# A minibinder against the sheet face of an ABM domain

The target is an ABM domain-containing protein, possibly a single domain of it. The binding site spans several β-strands and neighbouring loops, with a hydrophobic centre and a charged rim.

Target sequence: MAIAAMWEARTEPGDGSALAAWVHEAALPTVVDAPGLERIEVFAAPDGPDGDRVVVIALWTGPPVALPEPPTALVARPPHTWNFERLSVGP

Starting binder, 68 residues in three helices: QDISHFWSELAAAKTPEERRQVREKYREVFIQDYARQDGEEGEPSPETRREANDFFDLMAKLLELMLQ

Predicted starting complex, target first:
């Protein structure tokens, strides 16, 4: 079974690069050696009228490890999180 | 509340039309969960609904890409 752990955060306009930098420099290092992590991707969604968005998707073979809380100054609101399961499709 | 099954259903869909139907099946559930994580009770505000809809479209594409 695979789990896609999705993390999404909104910033004030213009803060997206700082949040992405925090993700790369502070958040990802807390999980990169965790057992079961297969893949992790960071996406930045550029400017809309409501600010920037940063998305992290991690693929896990077992229970996901949560990212740490971001500095409150870097986000417009607490991050949103979801775990999406994929059951194995057998023959 | 079953948003966690969205990815499995996308994986089981065999045609683009079936994937579209799965996306529409889970859209409202996702919007409600997005608003709930923001602490909104009842009907999501129009602004939250718009933000959740926009992210749902992005998120669904990302999950489809991760099916490899």
């Amino acid at each position: 079974m695979a789990i896609a752990a999705m993390w999404e955060a909104r910033t004030e306009p213009g803060d997206g690069s700082a949040l992405a930098a925090w993700v790369h420099e502070a958040a990802l290092p807390t999980v990169v050696d965790a057992p079961g992590l297969e893949r992790i991707e960071v996406f930045a969604a550029p400017d809309g009228p409501d600010g920037d968005r940063v998305v992290v998707i991690a693929l896990w073979t077992g229970p996901p490890v949560a990212l740490p809380e971001p500095p409150t100054a870097l986000v417009a609101r607490p991050p949103h999180t979801w775990n999406f399961e994929r059951l194995s499709v057998g023959p | 509340q079953d948003i966690s099954h969205f990815w499995s259903e996308l994986a089981a869909a065999k045609t683009p039309e079936e994937r579209r139907q799965v996306r529409e099946k889970y859209r409202e559930v996702f919007i409600q969960d997005y608003a709930r994580q923001d602490g909104e009770e009842g009907e999501p505000s129009p602004e939250t609904r718009r933000e959740a809809n926009d992210f749902f479209d992005l998120m669904a594409k990302l999950l489809e890409l991760m099916l490899q």

All structures and outcomes here are computational predictions, assessed at the interface, rather than measurements.

Binder helix 1 runs beside target Phe84 to Leu87, helix 2 covers target His80 and Trp82, and helix 3 crosses target Met6, Val55 and Ile57. Each step makes several replacements in the binder, starting from the running best, and only steps that improve on it are carried forward.

## The sheet centre and its edge strand

The first step, Asp38Trp+Phe55Asn, replaces an aspartate bonded to target Arg77 and His80 and a phenylalanine lying against target Met6, Glu8, Arg53, Val55 and Trp82. For predicted binding, the pair is strongly detrimental. Binder Trp38 keeps its neighbours but not the polar bonds, and Asn55 reaches only target Glu8. Losing both a salt bridge and hydrophobic cover probably accounts for this.

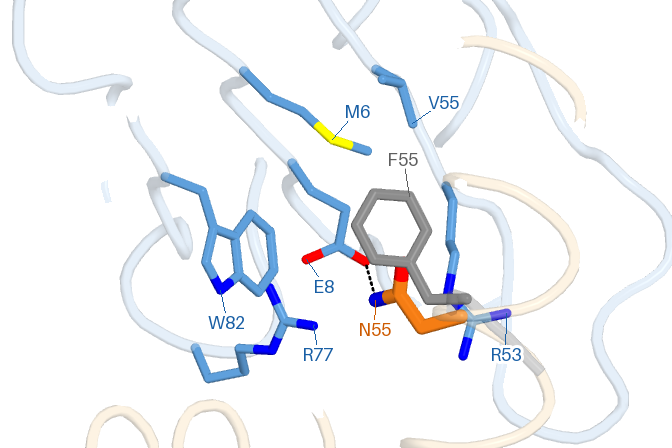
Phe55Asn, with the old side chain gray, the new one orange, and target residues including Met6, Glu8 and Trp82 blue. Dashes in these pictures mark polar contacts in a single prediction; the text follows the consensus of the predictions, so the two can differ.

Trp7Asn+Met59Phe replaces a tryptophan spread over target residues 2–4, Leu59 and 84–86, and a methionine touching target Met6 and Phe84. The modelled grip is about as tight as before. Binder Asn7 keeps target Phe84 and bonds to the Glu85 backbone, while binder Phe59 adds target Trp82. Either gains offset losses or the tryptophan contributes little.

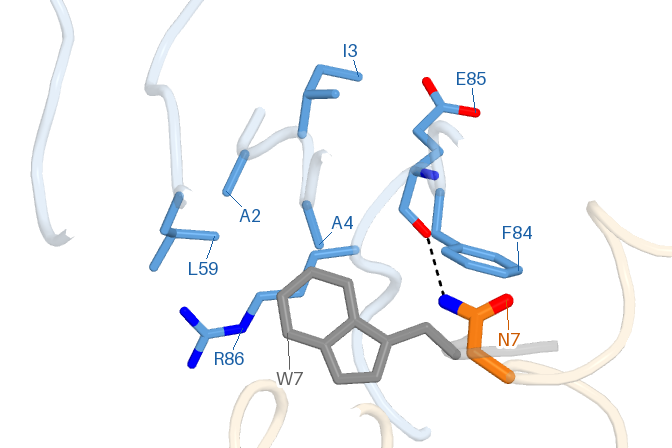
Trp7Asn beside target Ala4, Leu59, Phe84 and Glu85.

Ile3Val+His5Arg changes an isoleucine resting on target Phe84 and a histidine grazing target Glu85. The predicted hold is essentially unchanged. Binder Val3 adds target Trp82 and binder Arg5 reaches target Leu87, contacts that apparently add little.

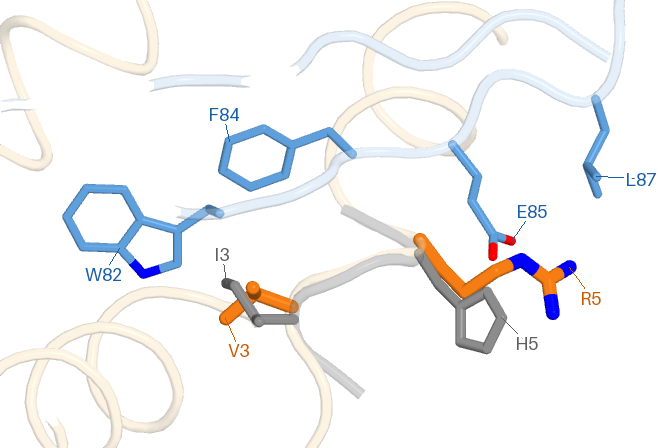
Ile3Val+His5Arg near target Trp82, Phe84, Glu85 and Leu87.

Phe30Asp+Gln37Asn replaces a ring against target Trp82 and a glutamine that touches target His80 and bonds to the Thr81 backbone. Relative to the running best, computed binding deteriorates sharply. The binder shifts, with its Asp30 making no stable contact and its Asn37 only brushing target His80. Both shorter side chains probably fall short of the strand.

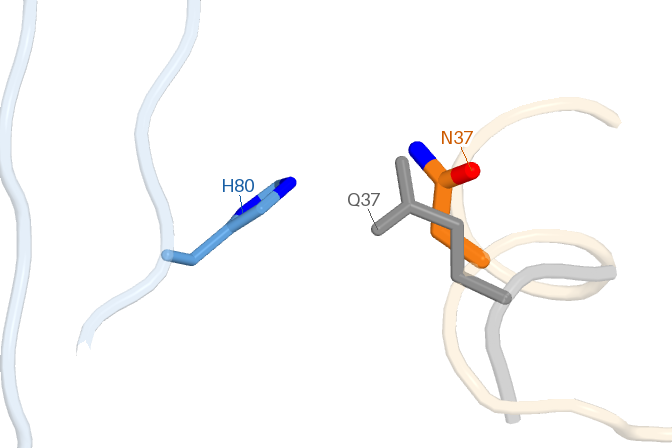
Gln37Asn near target His80, with the old binder overlaid on the new pose.

Phe55Leu+Leu58Met+Leu62Ile alters the phenylalanine over the sheet centre, a leucine that scarcely reaches target Val55, and another against target Phe43 and Ile57. The prediction is improved binding, and this variant becomes the running best. Binder Met58 now lies against target Phe43 and Val55, binder Leu55 keeps every partner but Val55, and binder Ile62 keeps both of its own. Binder Phe30 also gains target Met6. A better collective fit is plausible, though no replacement is isolated.

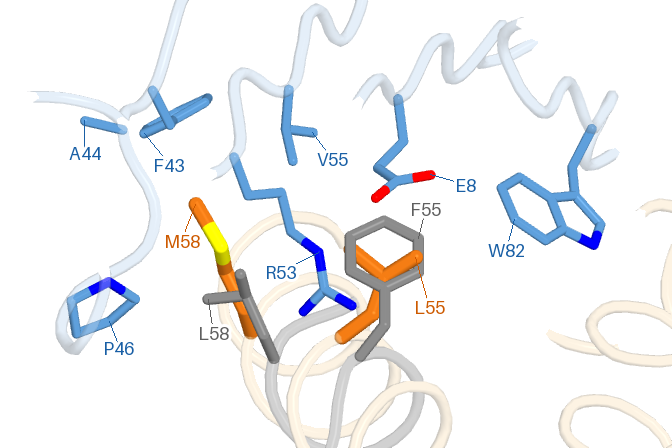
Phe55Leu+Leu58Met among target Glu8, Phe43, Arg53, Val55 and Trp82.

## Around target His80, Trp82 and the charged rim

Phe30Val+Gln37Tyr replaces the ring now touching target Met6 and Trp82 and the glutamine at target His80 and Thr81. The predicted effect on binding is negative. Binder Tyr37 contacts target residues 77–80 and bonds to their backbone, but binder Val30 has no lasting partner. The added contacts apparently fail to repay those lost.

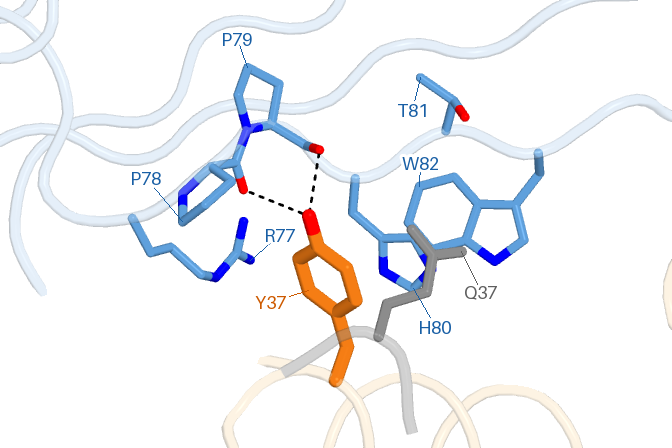
Gln37Tyr beside target Arg77, Pro78, Pro79 and His80.

Asp33Leu+Met59Trp replaces a hydrogen-bond partner of target Trp82 and the methionine on target Met6 and Phe84. For modelled binding, this is highly detrimental. Binder Leu33 cannot form the bond, and binder Trp59 gains no partners despite its bulk. The missing bond, crowding or both may be responsible.

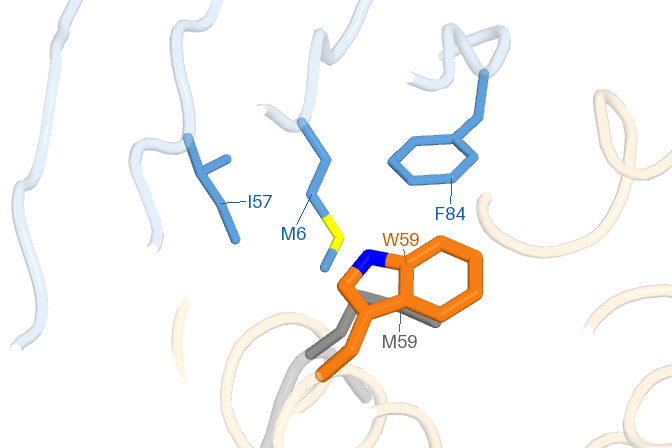
Met59Trp with target Met6, Ile57 and Phe84.

Asp38Trp+Leu55Tyr changes the aspartate bonded to target Arg77 and His80 and the leucine on target Met6, Glu8, Arg53 and Trp82. The expected grip is far looser than before. The binder cannot be placed reliably, so contacts offer no explanation.

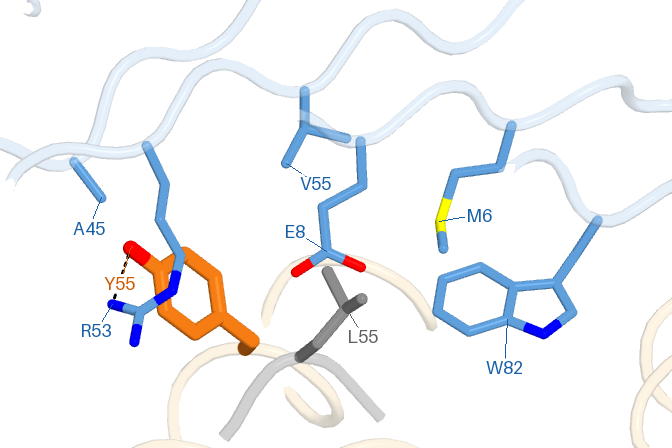
Leu55Tyr with target Met6, Glu8, Arg53 and Trp82.

Ile3Ala+Asp33Ala+Glu51Asp shortens side chains that respectively touch target Phe84, bond to Trp82, and form salt bridges with Arg10 and Arg77. The predicted hold is weaker. Both alanines only skim their partners, and binder Asp51 keeps target Arg10 but loses Arg77. Several small losses of reach probably add up.

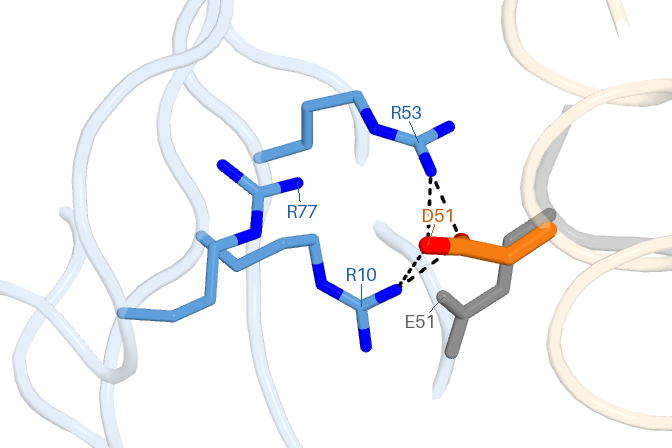
Glu51Asp near target Arg10, Arg53 and Arg77.

Ser8Asn+Tyr34Arg replaces a serine bonded to the backbone of target Glu85 and Leu87, and a tyrosine that bonds to target Arg53 and Arg77 while covering His80 and Trp82. Computed binding deteriorates greatly. Binder Asn8 still bonds to the backbone, but binder Arg34 sits near target Arg77, which loses its salt bridge to binder Asp38. Repulsion between positive charges is a likely contributor.

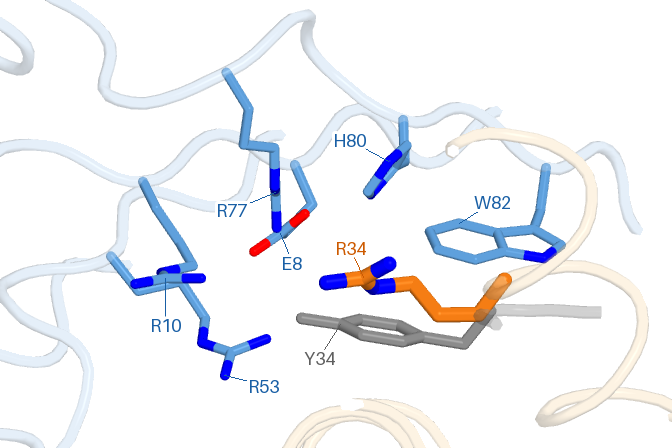
Tyr34Arg among target Arg53, Arg77, His80 and Trp82.

## The two ends of the site

Gln37Tyr+Met66Gly changes the glutamine at target His80 and Thr81 and a methionine against target Ile57. The prediction is much weakened binding. Binder Tyr37 bonds to the backbone of target Pro78 instead of Thr81, and binder Gly66 makes only a backbone bond to target Arg86. Glycine removes hydrophobic packing and may also loosen the helix.

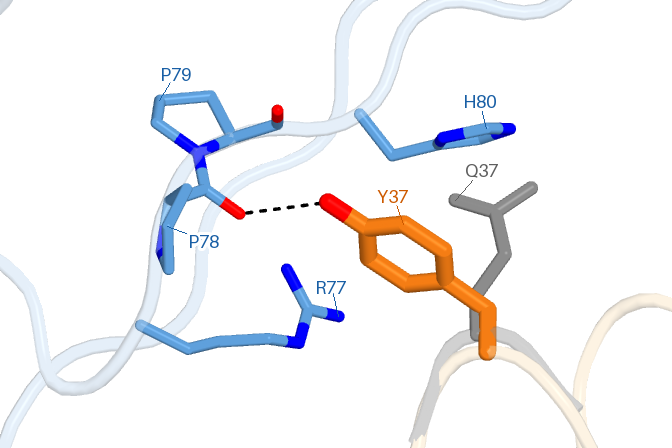
Gln37Tyr near target Arg77, Pro78 and His80, with the old binder overlaid on the new pose.

Trp7Phe+Ile62Lys replaces the tryptophan spanning target Ala2, Ala4, Leu59 and residues 84–86, and the isoleucine on target Phe43 and Ile57. The modelled effect on binding is negative. Binder Phe7 loses only target Ala2, and binder Lys62 keeps both partners. Placing a charge against hydrophobic residues may be the larger cost.

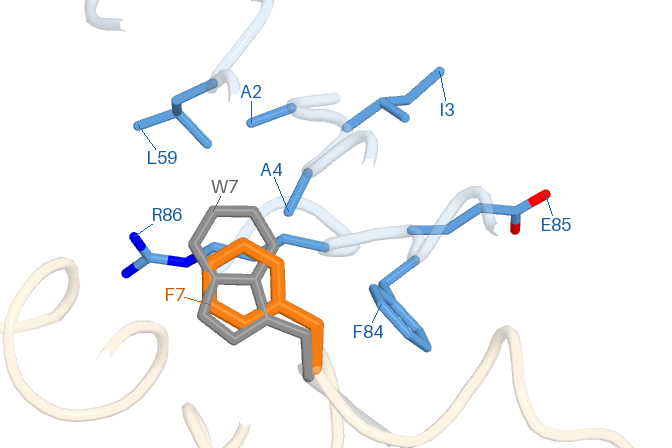
Trp7Phe beside target Ala2, Ala4, Leu59 and Phe84.

Tyr34Glu+Asp38Glu+Leu55Ser alters two partners of target Arg77 and His80, along with the leucine over target Met6 and Trp82. For predicted binding, the combination is severely detrimental. Both glutamates form salt bridges with target Arg77, while binder Ser55 only hydrogen-bonds to target Arg10. Charge pairing at the rim seems unable to replace central packing.

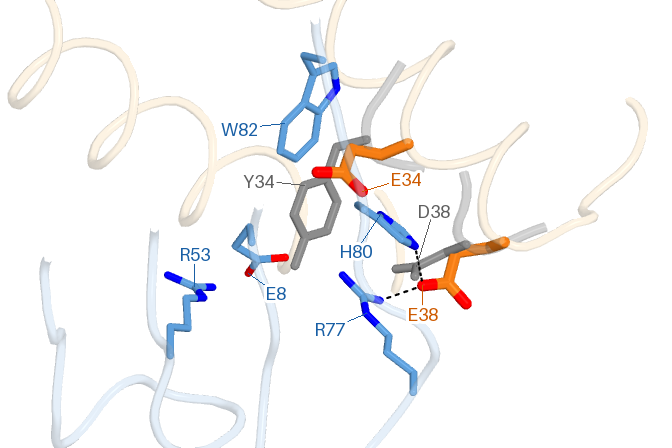
Tyr34Glu+Asp38Glu near target Arg77, His80 and Trp82.

## Helix 1 along target Phe84 to Leu87

Asp2Ser+Trp7Ala replaces a loop aspartate with no persistent target contact and the tryptophan stretching from target Ala2 to Arg86. The predicted grip is tighter than before, and both replacements are carried forward. Binder Ser2 remains free, and binder Ala7 touches only target Phe84. Binder His5, Met58 and Met66 gain target Glu85, Ala45 and Arg39, respectively. Removing bulk may let the helices settle better, although the lost negative charge could also matter.

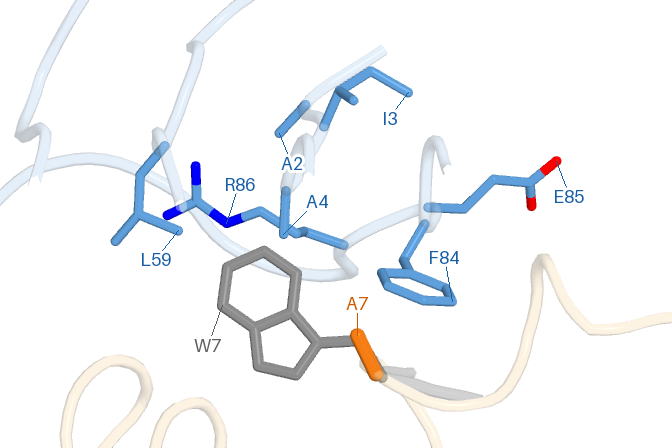
Trp7Ala beside target Ala4, Leu59, Phe84 and Arg86.

Ser8Asp+Phe30Met changes a serine that touches target Leu87 and pairs backbone to backbone with Glu85, and the ring on target Met6 and Trp82. The computed hold is weaker. Binder Asp8 bonds to the backbone of target Leu87 instead, binder His5 also loses target Glu85, and binder Met30 misses target Met6. Losses at either location could explain the decline.

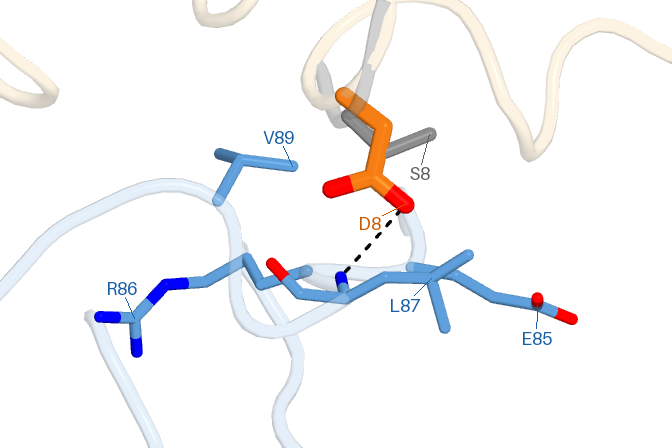
Ser8Asp near target Glu85, Arg86 and Leu87.

Phe6Trp+Ala7Arg+Arg50Val replaces two residues against target Phe84 and an arginine in marginal contact with target Asp50. Relative to the running best, predicted binding deteriorates markedly. Binder Trp6 stays on target Phe84, binder Arg7 moves to target Leu87, and binder Val50 is out of contact. Binder Ser4 and His5 lose their bonds to target Glu85, suggesting that the larger side chains displace helix 1.

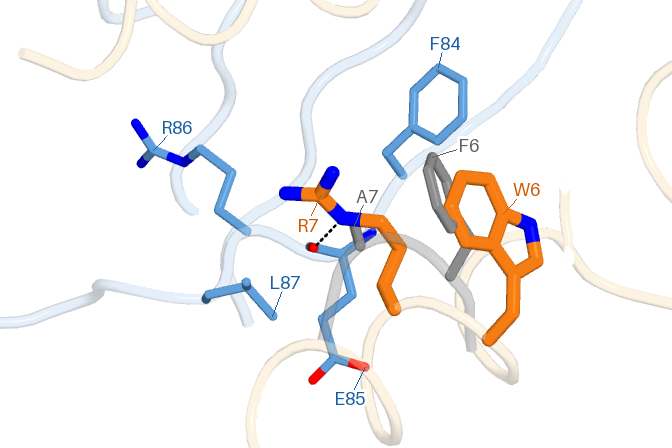
Phe6Trp+Ala7Arg beside target Phe84 to Leu87, with the old binder overlaid on the new pose.

Ala12Leu+Leu65Ala changes two residues that make no consistent contact with the target. The prediction is improved binding, giving a new running best. Binder Leu12 reaches target Leu87, binder Ala65 stays uninvolved, and binder Tyr34 gains a hydrogen bond to target Arg77. Extending the hydrophobic interface is a plausible reason, though the two replacements are not tested separately.

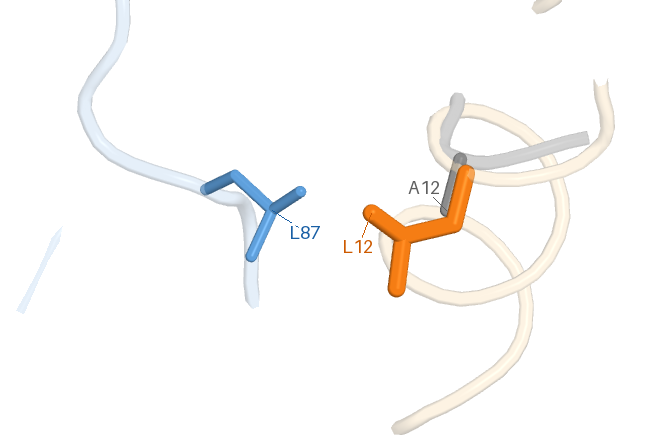
Ala12Leu beside target Leu87.

## Helix 3 across the sheet

Leu55Ile+Ile62Leu exchanges isomers at the position over target Met6, Glu8, Arg53 and Trp82 and the one on target Phe43 and Ile57. The expected effect on binding is strongly negative. Binder Leu62 keeps both partners, but binder Ile55 loses target Met6 and Trp82. Binder Phe30 and Met58 also lose target Met6 and Phe43, respectively. Isoleucine branches closer to the backbone than leucine, which probably suits position 55 poorly.

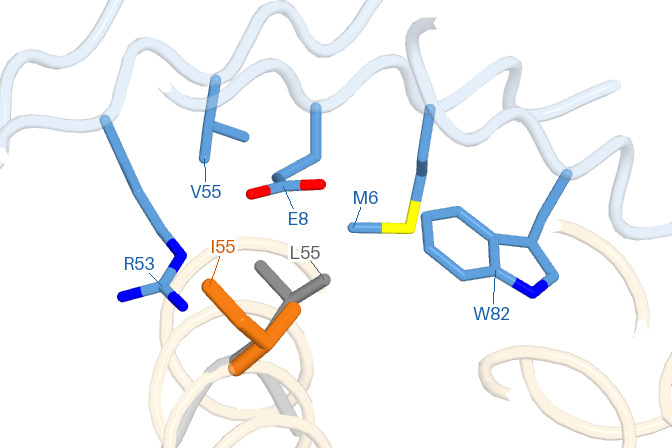
Leu55Ile among target Met6, Glu8, Arg53 and Trp82.

## The whole interface

The best design overall combines Asp2Ser+Trp7Ala, Ala12Leu+Leu65Ala and Phe55Leu+Leu58Met+Leu62Ile. It is predicted to bind far better than the starting design, with a confidently modelled interface.

Final sequence: QSISHFASELALAKTPEERRQVREKYREVFIQDYARQDGEEGEPSPETRREANDLFDMMAKILEAMLQ

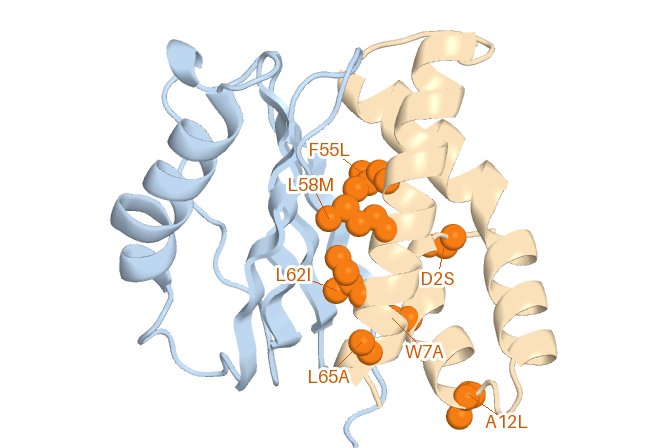
The final complex, with the target pale blue, the binder pale orange, and side chains that differ from the start as orange spheres.

The predictions favor closely fitted hydrophobic cover over target Met6, Phe43, Val55, Ile57, Trp82 and Phe84. Binder Phe30, Leu55, Met58, Met59, Ile62 and Met66 supply much of it. Shape appears to matter alongside hydrophobicity, especially at binder position 55, where variants carrying asparagine, serine, tyrosine or isoleucine all fare much worse.

At the rim, they favor polar side chains with enough reach: binder Asp33 for target Trp82, binder Gln37 for the target Thr81 backbone, and binder Tyr34, Asp38 and Glu51 around target Arg77. Along helix 1, they favor backbone bonds from binder Ser4 and Ser8 to target Glu85, with a small alanine at position 7 and a leucine at position 12 against target Leu87.

Because replacements always come in groups, individual preferences remain inferences. With that limit, the predictions argue against positive charge near target Arg77, charged or small polar residues over the hydrophobic centre, and removal of the ring at binder position 30. They also disfavor trading established hydrogen bonds and salt bridges for bulk, even when the larger side chain touches more of the target.